User: The target is a putative ycf64-like monothiol glutaredoxin from Hypnea. The site mixes greasy and aromatic side chains with charged and polar groups, so how can an antibody Fv cover the former without leaving the latter short of partners?

Target sequence: MQKNFNTTIETLIKQYPIVLFIKGDKYSQKCNFSKQAVDILNKFNIEYHTINVLNNKKLKDQLKIHSQWPTIPQLYINQEFIGGTDIIINLYKTLKLHEILEVHVNS

Starting design: VH: QVQLQQSGPELVKPGASVKISCKASGYFFIVSNMNWVKQRPGQGLEWIGRIVPLDDKTNYSEKFKGKATLTADKSSSTAYMHLSSLTSVDSAVYFCARGLNYSNSGGSLVYWGQGTSVTVSS VL: DILLTQSPAILSVSPGERVSLSCRASQSIDNYLHWYQQRTNGSPRPLIKYASYLESGIPSRFSGSGSGTDFTLNINSVESEDIADYFCQQGDSDPLTFGAGTKLELK

Folding the sequences together gives this model.
Amino acid sequence: MQKNFNTTIETLIKQYPIVLFIKGDKYSQKCNFSKQAVDILNKFNIEYHTINVLNNKKLKDQLKIHSQWPTIPQLYINQEFIGGTDIIINLYKTLKLHEILEVHVNS
Amino acid sequence: QVQLQQSGPELVKPGASVKISCKASGYFFIVSNMNWVKQRPGQGLEWIGRIVPLDDKTNYSEKFKGKATLTADKSSSTAYMHLSSLTSVDSAVYFCARGLNYSNSGGSLVYWGQGTSVTVSS
Amino acid sequence: DILLTQSPAILSVSPGERVSLSCRASQSIDNYLHWYQQRTNGSPRPLIKYASYLESGIPSRFSGSGSGTDFTLNINSVESEDIADYFCQQGDSDPLTFGAGTKLELK
Repeated sequence: MQKNFNTTIETLIKQYPIVLFIKGDKYSQKCNFSKQAVDILNKFNIEYHTINVLNNKKLKDQLKIHSQWPTIPQLYINQEFIGGTDIIINLYKTLKLHEILEVHVNS
Repeated sequence: QVQLQQSGPELVKPGASVKISCKASGYFFIVSNMNWVKQRPGQGLEWIGRIVPLDDKTNYSEKFKGKATLTADKSSSTAYMHLSSLTSVDSAVYFCARGLNYSNSGGSLVYWGQGTSVTVSS
Repeated sequence: DILLTQSPAILSVSPGERVSLSCRASQSIDNYLHWYQQRTNGSPRPLIKYASYLESGIPSRFSGSGSGTDFTLNINSVESEDIADYFCQQGDSDPLTFGAGTKLELK
């Protein structure tokens, strides 16, 4: 039996330039890691899309396979997986997240 | 297009050192990991180690500690492997290979460089 | 270190045959088993990740199965372009390790 990984994930990350998969929504996060990631992105004057993964085991499983990253949140920019909360925090503190967002938003 | 472009072939004498480069393009170099793999003629593949460019953290196979040193230059998106004190068993093709994230979780190597041949001859 | 044992070492086939390549791990690696194809003088080409998930651009004649310690790569109708070495690799723990390979050749 062949498993085809051409999934909802590929469609969503292609449709929106910046996608954050979280537990909860943009205004009410349901875990501390999702809250931290949203708080960081909100420090930039940018548009981004959030996708709630609560109670969606299929979406969580697809995310794990697609990014090879087992946890939520997951940030995608221009279809590329950037990282979870620890990586987002590190990129923000080192000013690398700003560089990534500016290059890909403005081009 | 993800590309991993490695430096050219090396012909060196025993006891010398070489530094192999792997220039990455088409993805966010800083948030991935870069692996190095050895293949001797007619032999299988041996994982040498991994570097995460974000924080320069490395992990080496025990066999290659003291032999290989991995570095990364974030400004040029280039990974390097330095091999020291070369002997005939170091004659091989060396590949760089990209992982998708900064950890070793899942461990799939999703893009490979073209390989760099190192020949140690007396 | 996790030992991966591939069998057979060499497999001679005719075009159109179905083939199965075995990879056995010395301990459970869940589904963290990946398959690569390497043609003569080429680089390894990713085929299958997580035991059964086909990489993008890989023909549907390739499939994979297994979990734990026993894994199989299947080619349901071999084509001449499939002549290559096939390696399994575990991603469960460092050091990453590879099987010795199966050489697929034409009769």

Advisor: All structures and outcomes here come from comparing computed models, with nothing measured. Numbering is sequential along each chain, and binder residues are marked VH or VL.

At the start, VH Phe28 lies against target Ile77, Glu80, Ile82 and Ile100, and VH Arg98 forms a salt bridge with target Glu80. VH Asn101 and Tyr102 meet target Trp69, while VL Tyr50 and Tyr53 share target Ile65.

User: Does VH p.Asn101Tyr + VH p.Ser103Trp leave affinity intact?

Advisor: No, predicted affinity drops. VH Asn101 hydrogen-bonds to the backbone of target Ser67 and Gln68 and rests against Trp69 and Phe81, while VH Ser103 grazes target Trp69. The variant cannot be placed reliably. Two large rings may fit poorly here.

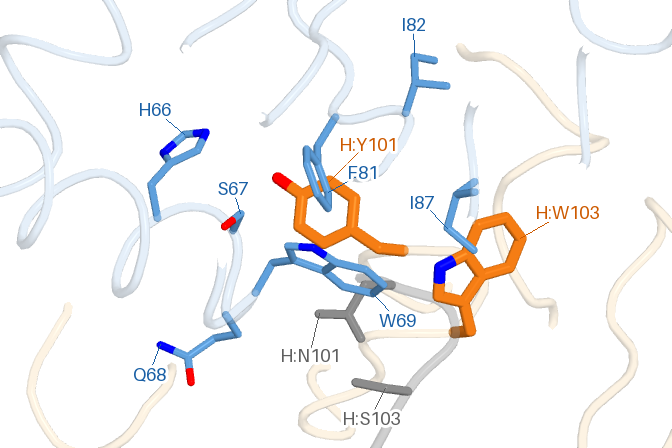
VH p.Asn101Tyr + VH p.Ser103Trp, with old side chains gray, new ones orange, and target residues including Gln68, Trp69 and Phe81 blue. Each close-up shows one of several predicted models, with close polar atoms joined by dashes; the description keeps to bonds found in a majority of the models.

User: Is VH p.Val31Ile + VH p.Asn101Met a better binder, a worse one, or equivalent?

Advisor: Worse, as predicted. VH Val31 touches target Ile82 and Leu91, but the new contacts are uncertain. Methionine cannot reproduce the amide hydrogen bonds of VH Asn101, which may contribute.

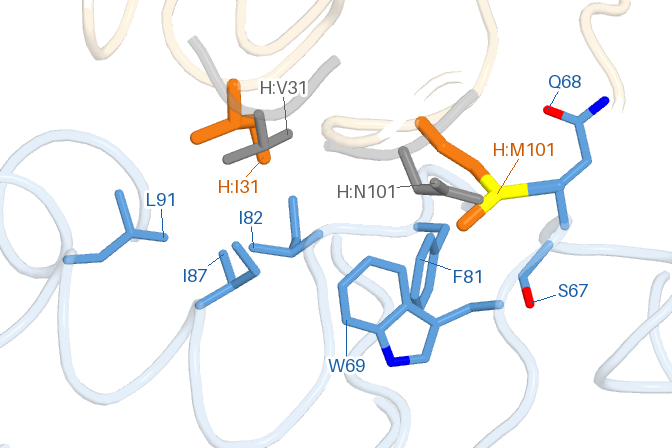
VH p.Val31Ile + VH p.Asn101Met beside target Ser67, Gln68, Ile82 and Leu91.

User: Does VH p.Ile30Gln + VL p.Tyr32Trp + VL p.Tyr50Lys leave binding unchanged?

Advisor: No, predicted binding goes down. VH Ile30 leans on target Lys96, VL Tyr50 covers target Ile65 and Gln68, and VL Tyr32 has no lasting partner. Lost packing is plausible, though no dependable structure shows it.

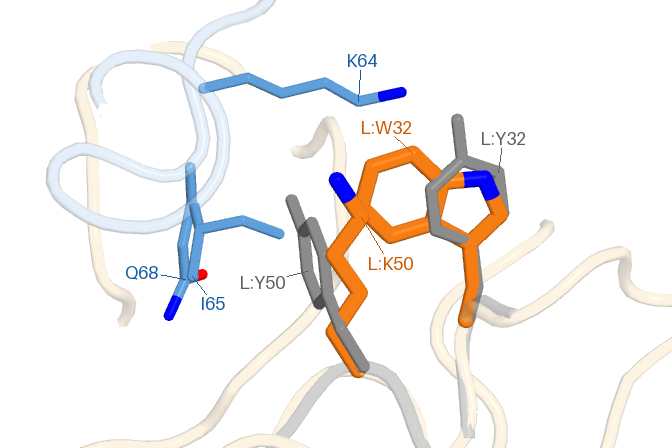
VL p.Tyr32Trp + VL p.Tyr50Lys overlaid on the earlier pose, near target Lys64, Ile65 and Gln68.

User: Does affinity survive VH p.Val31Leu + VH p.Leu100Arg + VH p.Val110Leu?

Advisor: It is predicted to fall. VH Val31 meets target Ile82 and Leu91, and VH Leu100 rests on target Gln68, which VH Val110 only brushes. The new arrangement is unresolved, so added bulk and charge both remain suspects.

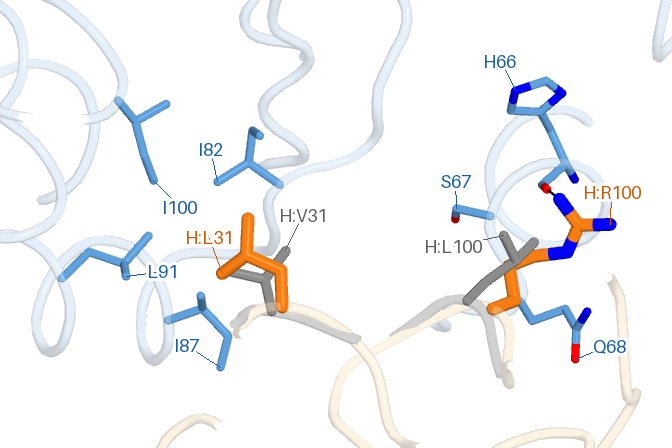
VH p.Val31Leu + VH p.Leu100Arg with target Gln68, Ile82 and Leu91.

User: Evaluate VH p.Asp55Asn + VH p.Ser103Arg: better, worse or equivalent?

Advisor: A worse binder in the prediction. VH Asp55 has no stable contact, and VH Ser103 just reaches target Trp69. Arginine may be too large there, but its placement is uncertain.

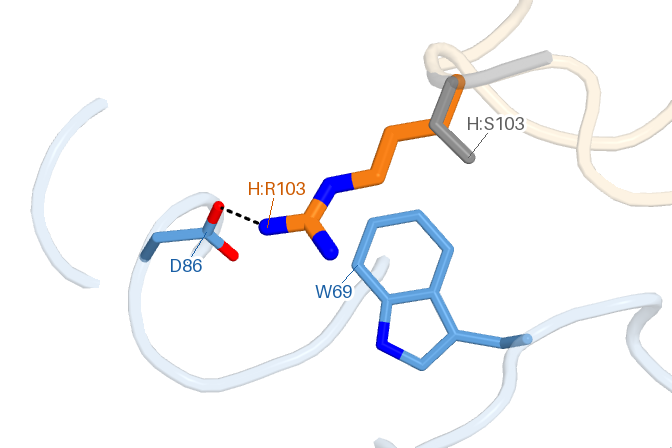
VH p.Ser103Arg near target Trp69 and Asp86.

User: Is binding the same after VH p.Gly26Pro + VH p.Ile30Ser + VH p.Leu54Tyr?

Advisor: No, computed binding weakens, and the start remains the running best. VH Gly26 skims target Glu80, while VH Ile30 and Leu54 contact target Lys96 and Asn90, respectively. Without a trustworthy new pose, loop stiffening and altered packing cannot be told apart.

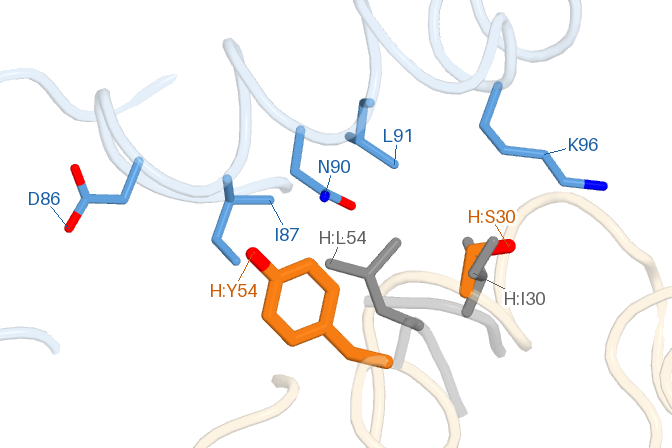
VH p.Ile30Ser + VH p.Leu54Tyr beside target Asn90, Leu91 and Lys96.

User: Does VH p.Ser32Thr + VH p.Leu100Tyr + VL p.Asp92Tyr leave affinity intact?

Advisor: Predicted affinity actually increases, and all three changes carry forward. Where leucine meets target Gln68, VH Tyr100 lies against target His66 and Ser67 and hydrogen-bonds to the His66 backbone. VH Thr32 newly grazes target Glu80, and VL position 92 stays out of contact.

The pose also shifts. VH Phe28 trades target Glu80 and Ile82 for Asn78 and Val103, and VH Ile30 moves from target Lys96 to Val103, so the gain may reflect the overall seating.

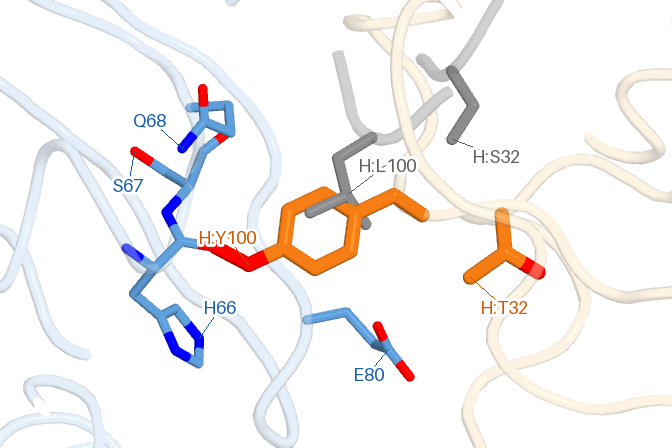
VH p.Ser32Thr + VH p.Leu100Tyr with target His66, Ser67, Gln68 and Glu80.

User: How does VH p.Gly106Ser + VL p.Asn31Asp + VL p.Tyr32Lys compare?

Advisor: It is a better predicted binder and becomes the running best. VL position 31 loses a faint contact with target Gln68, VL Lys32 gains one, and VH position 106 remains unengaged. These contacts do not explain the gain.

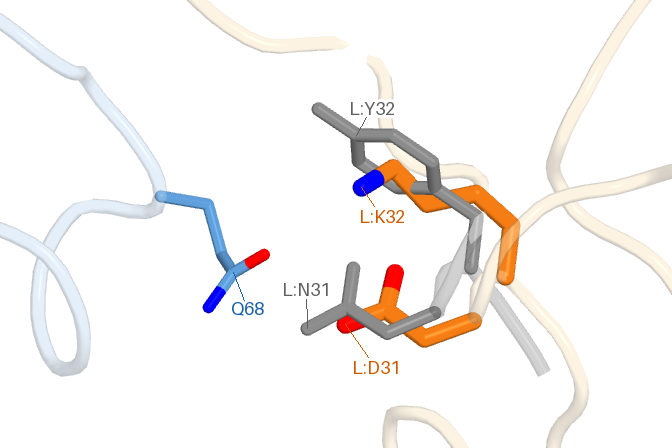
VL p.Asn31Asp + VL p.Tyr32Lys around target Gln68.

User: Does VH p.Tyr100Pro + VH p.Ser103Arg + VL p.Pro95Ser leave binding unchanged?

Advisor: No, predicted binding falls sharply, with no reliable pose. In the running best, VH Tyr100 bonds to the backbone of target His66, and VH Ser103 touches target Phe81 and bonds to the Ile82 backbone. VL Pro95 has no steady partner. Proline may distort the VH loop, and arginine may crowd serine's place.

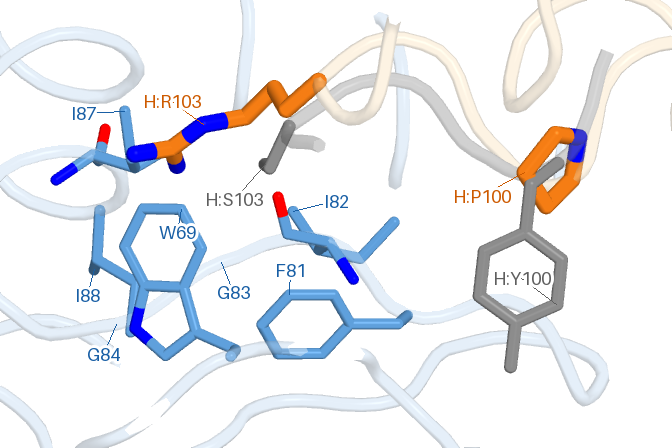
VH p.Tyr100Pro + VH p.Ser103Arg overlaid on the earlier pose, near target Trp69, Phe81 and Ile82.

User: Is affinity preserved with VH p.Tyr102Asn + VL p.Tyr53His?

Advisor: No, modelled affinity drops. VH Tyr102 rests on target Leu91, whereas asparagine only brushes Trp69 and Ile87. VL His53 keeps target Ile65 but loses Lys3. As the binder shifts, VH Phe28 exchanges target Ile77 and Asn78 for Ile82. The smaller, more polar replacements probably cover the surface less well.

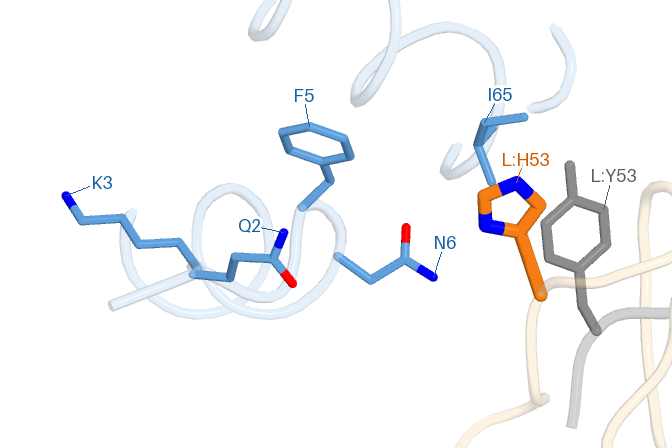
VL p.Tyr53His beside target Lys3, Phe5 and Ile65.

User: Evaluate VH p.Phe28Ile + VL p.Tyr53Trp + VL p.Leu54Ile: better, worse or equivalent?

Advisor: A far worse binder, by prediction. VH Phe28 spans target Ile77, Asn78, Glu80, Ile100, Val103 and His104, while isoleucine retains only Ile77 and Ile100. VL Trp53 keeps target Ile65 and swaps Lys3 for Phe5, and VL position 54 stays marginal. Losing the broad phenyl ring is a likely cause, though the trial does not isolate it.

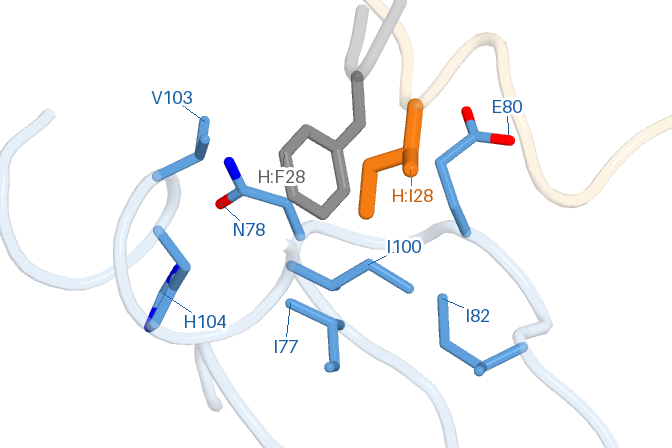
VH p.Phe28Ile among target Ile77, Asn78, Ile100, Val103 and His104.

User: Does binding hold steady with VH p.Phe28Gln + VH p.Leu54Pro?

Advisor: No, it is predicted to fall steeply. Glutamine brings a polar amide to the partly greasy patch under VH Phe28, and proline replaces VH Leu54, which lies on target Lys96 and Ile100. Both may cost nonpolar packing, although the new geometry is uncertain.

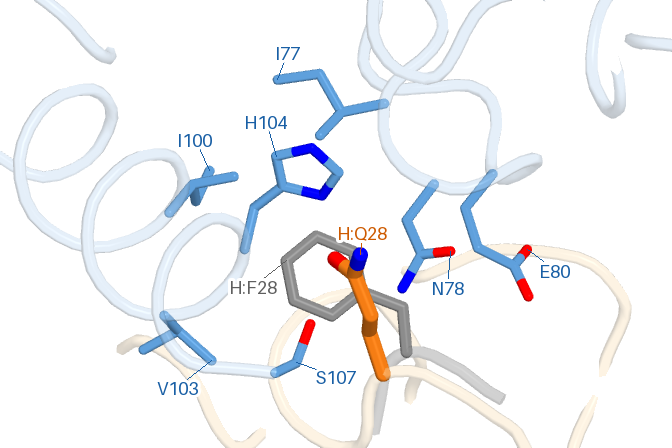
VH p.Phe28Gln overlaid on the earlier pose, near target Ile77, Ile100 and Val103.

User: Does VH p.Tyr100Asp + VL p.Tyr53Lys leave affinity intact?

Advisor: No, expected affinity drops greatly, and no clear pose emerges. VH Tyr100 covers target His66 and Ser67, and VL Tyr53 covers target Lys3 and Ile65. Charges may be costly to bury here, and the new lysine could repel target Lys3.

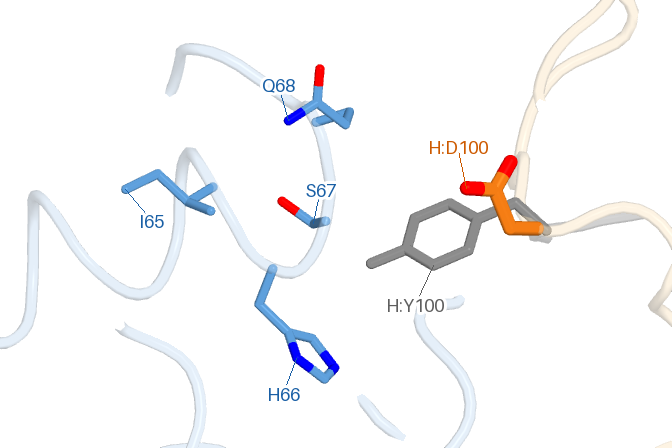
VH p.Tyr100Asp overlaid on the earlier pose, beside target His66, Ser67 and Gln68.

User: Is VH p.Asp55Ile + VH p.Tyr102Pro better, worse or equivalent?

Advisor: Predicted binding is far worse. VH Asp55 only skims target Lys96, but VH Tyr102 presses on target Leu91. Proline removes that ring and restricts the loop, a plausible cause that the unresolved complex cannot confirm.

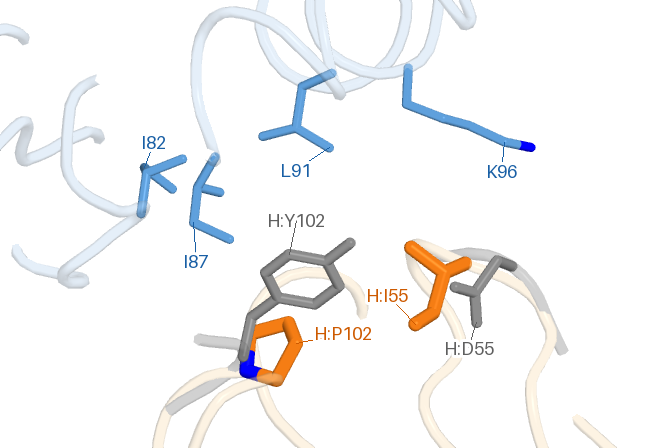
VH p.Asp55Ile + VH p.Tyr102Pro overlaid on the earlier pose, near target Ile87, Leu91 and Lys96.

User: Does VH p.Tyr100Gly + VH p.Ser105Thr leave binding unchanged?

Advisor: No, predicted binding goes up, and both changes are kept. VH Gly100 gives up tyrosine's contacts with target His66 and Ser67, and VH position 105 has no steady contact either way. Elsewhere, VL Lys32 gains a hydrogen bond to target Gln68. Glycine may let the loop settle more comfortably, but the contacts at the changed positions do not explain the gain.

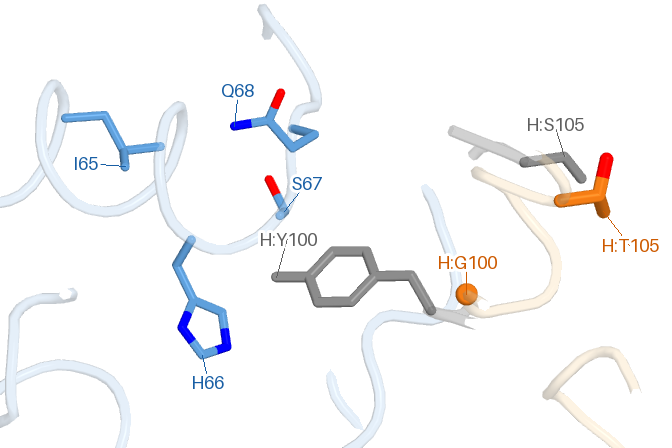
VH p.Tyr100Gly + VH p.Ser105Thr with target His66, Ser67 and Gln68.

User: Is affinity maintained with VH p.Thr32Val + VL p.Ser52Ala?

Advisor: Computed affinity actually rises, giving a new running best. VH Val32 rests on target Glu80 just as threonine does. VL Ser52 hardly reaches target Lys3, whereas alanine sits against it and makes a backbone hydrogen bond to target Gln2. Removing the hydroxyl may allow a closer approach.

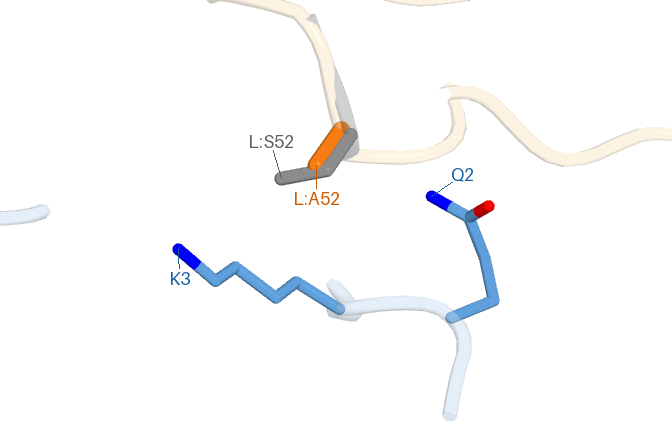
VL p.Ser52Ala beside target Gln2 and Lys3.

User: Evaluate VH p.Ser103Ala + VL p.Ala52Val: better, worse or equivalent?

Advisor: About equivalent in predicted binding, so the running best stands. VH Ala103 keeps target Trp69 and Phe81 but loses the hydrogen bond to the Ile82 backbone. VL Val52 keeps the bond to target Gln2 and trades packing against Lys3 for a bond between their backbones. The effects may be small or may cancel.

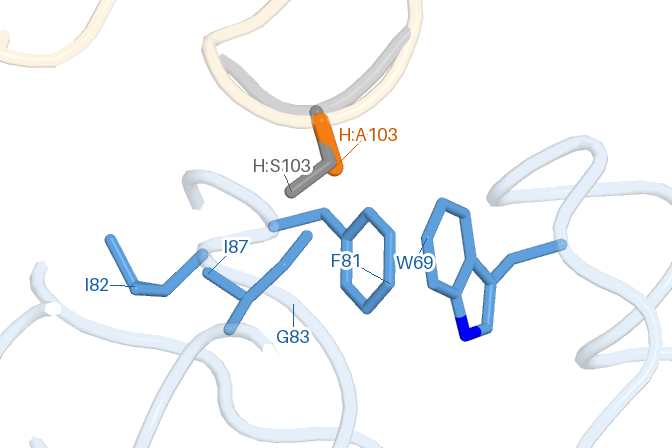
VH p.Ser103Ala near target Trp69, Phe81 and Ile82.

User: Is binding unchanged by VH p.Leu54Tyr + VH p.Asn101Lys + VL p.Leu54Ile?

Advisor: No, modelled binding is much weaker. VH Leu54 fits against target Lys96, Glu99 and Ile100, and VH Asn101 against target Phe81. VL Leu54 touches target Gln2 and pairs its backbone with that of Lys3. Bulk, charge or branching could disturb these fits, but the variant has no credible placement.

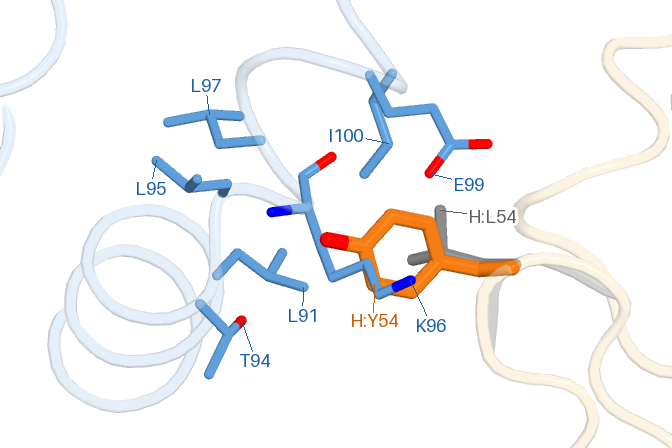
VH p.Leu54Tyr overlaid on the earlier pose, near target Lys96, Glu99 and Ile100.

User: Which design is best overall, and what does this target want?

Advisor: The best design, predicted to bind far better than the start, is: VH: QVQLQQSGPELVKPGASVKISCKASGYFFIVVNMNWVKQRPGQGLEWIGRIVPLDDKTNYSEKFKGKATLTADKSSSTAYMHLSSLTSVDSAVYFCARGGNYSNTSGSLVYWGQGTSVTVSS VL: DILLTQSPAILSVSPGERVSLSCRASQSIDDKLHWYQQRTNGSPRPLIKYAAYLESGIPSRFSGSGSGTDFTLNINSVESEDIADYFCQQGYSDPLTFGAGTKLELK

It carries VH p.Ser32Val + VH p.Leu100Gly + VH p.Ser105Thr + VH p.Gly106Ser + VL p.Asn31Asp + VL p.Tyr32Lys + VL p.Ser52Ala + VL p.Asp92Tyr. Its interface is modelled with confidence.

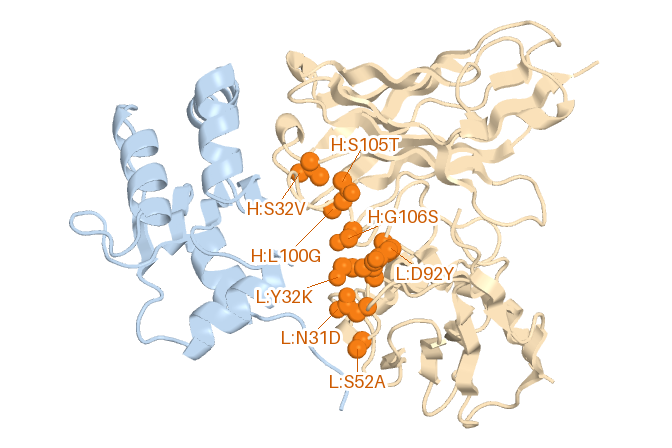
The final complex, with the target pale blue, the binder pale orange, and side chains that differ from the start as orange spheres.

Every trial combines changes, so individual preferences are inferences. The predictions favor an aromatic ring at VH 28 over target Ile77, Ile100 and Val103, supported by aliphatic residues at VH 30, 31 and 54. They also favor tyrosines at VH 102 against target Ile87 and Leu91, at VL 50 against target Gln68, and at VL 53 against target Lys3 and Ile65.

Among polar residues, they favor keeping VH Asn101 beside target Phe81, and the best model has salt bridges from VH Arg98 and Lys74 to target Glu80 and Glu99, respectively. Small residues appear to suit other positions: glycine at VH 100, serine or alanine at VH 103, and alanine or valine at VL 52, where the binder's backbone engages the target's N-terminal segment.

The predictions disfavor combinations that replace the contacting aromatics or VH Asn101, put bulk at VH 103, put proline or tyrosine at VH 54, or bring proline or a charge to VH 100.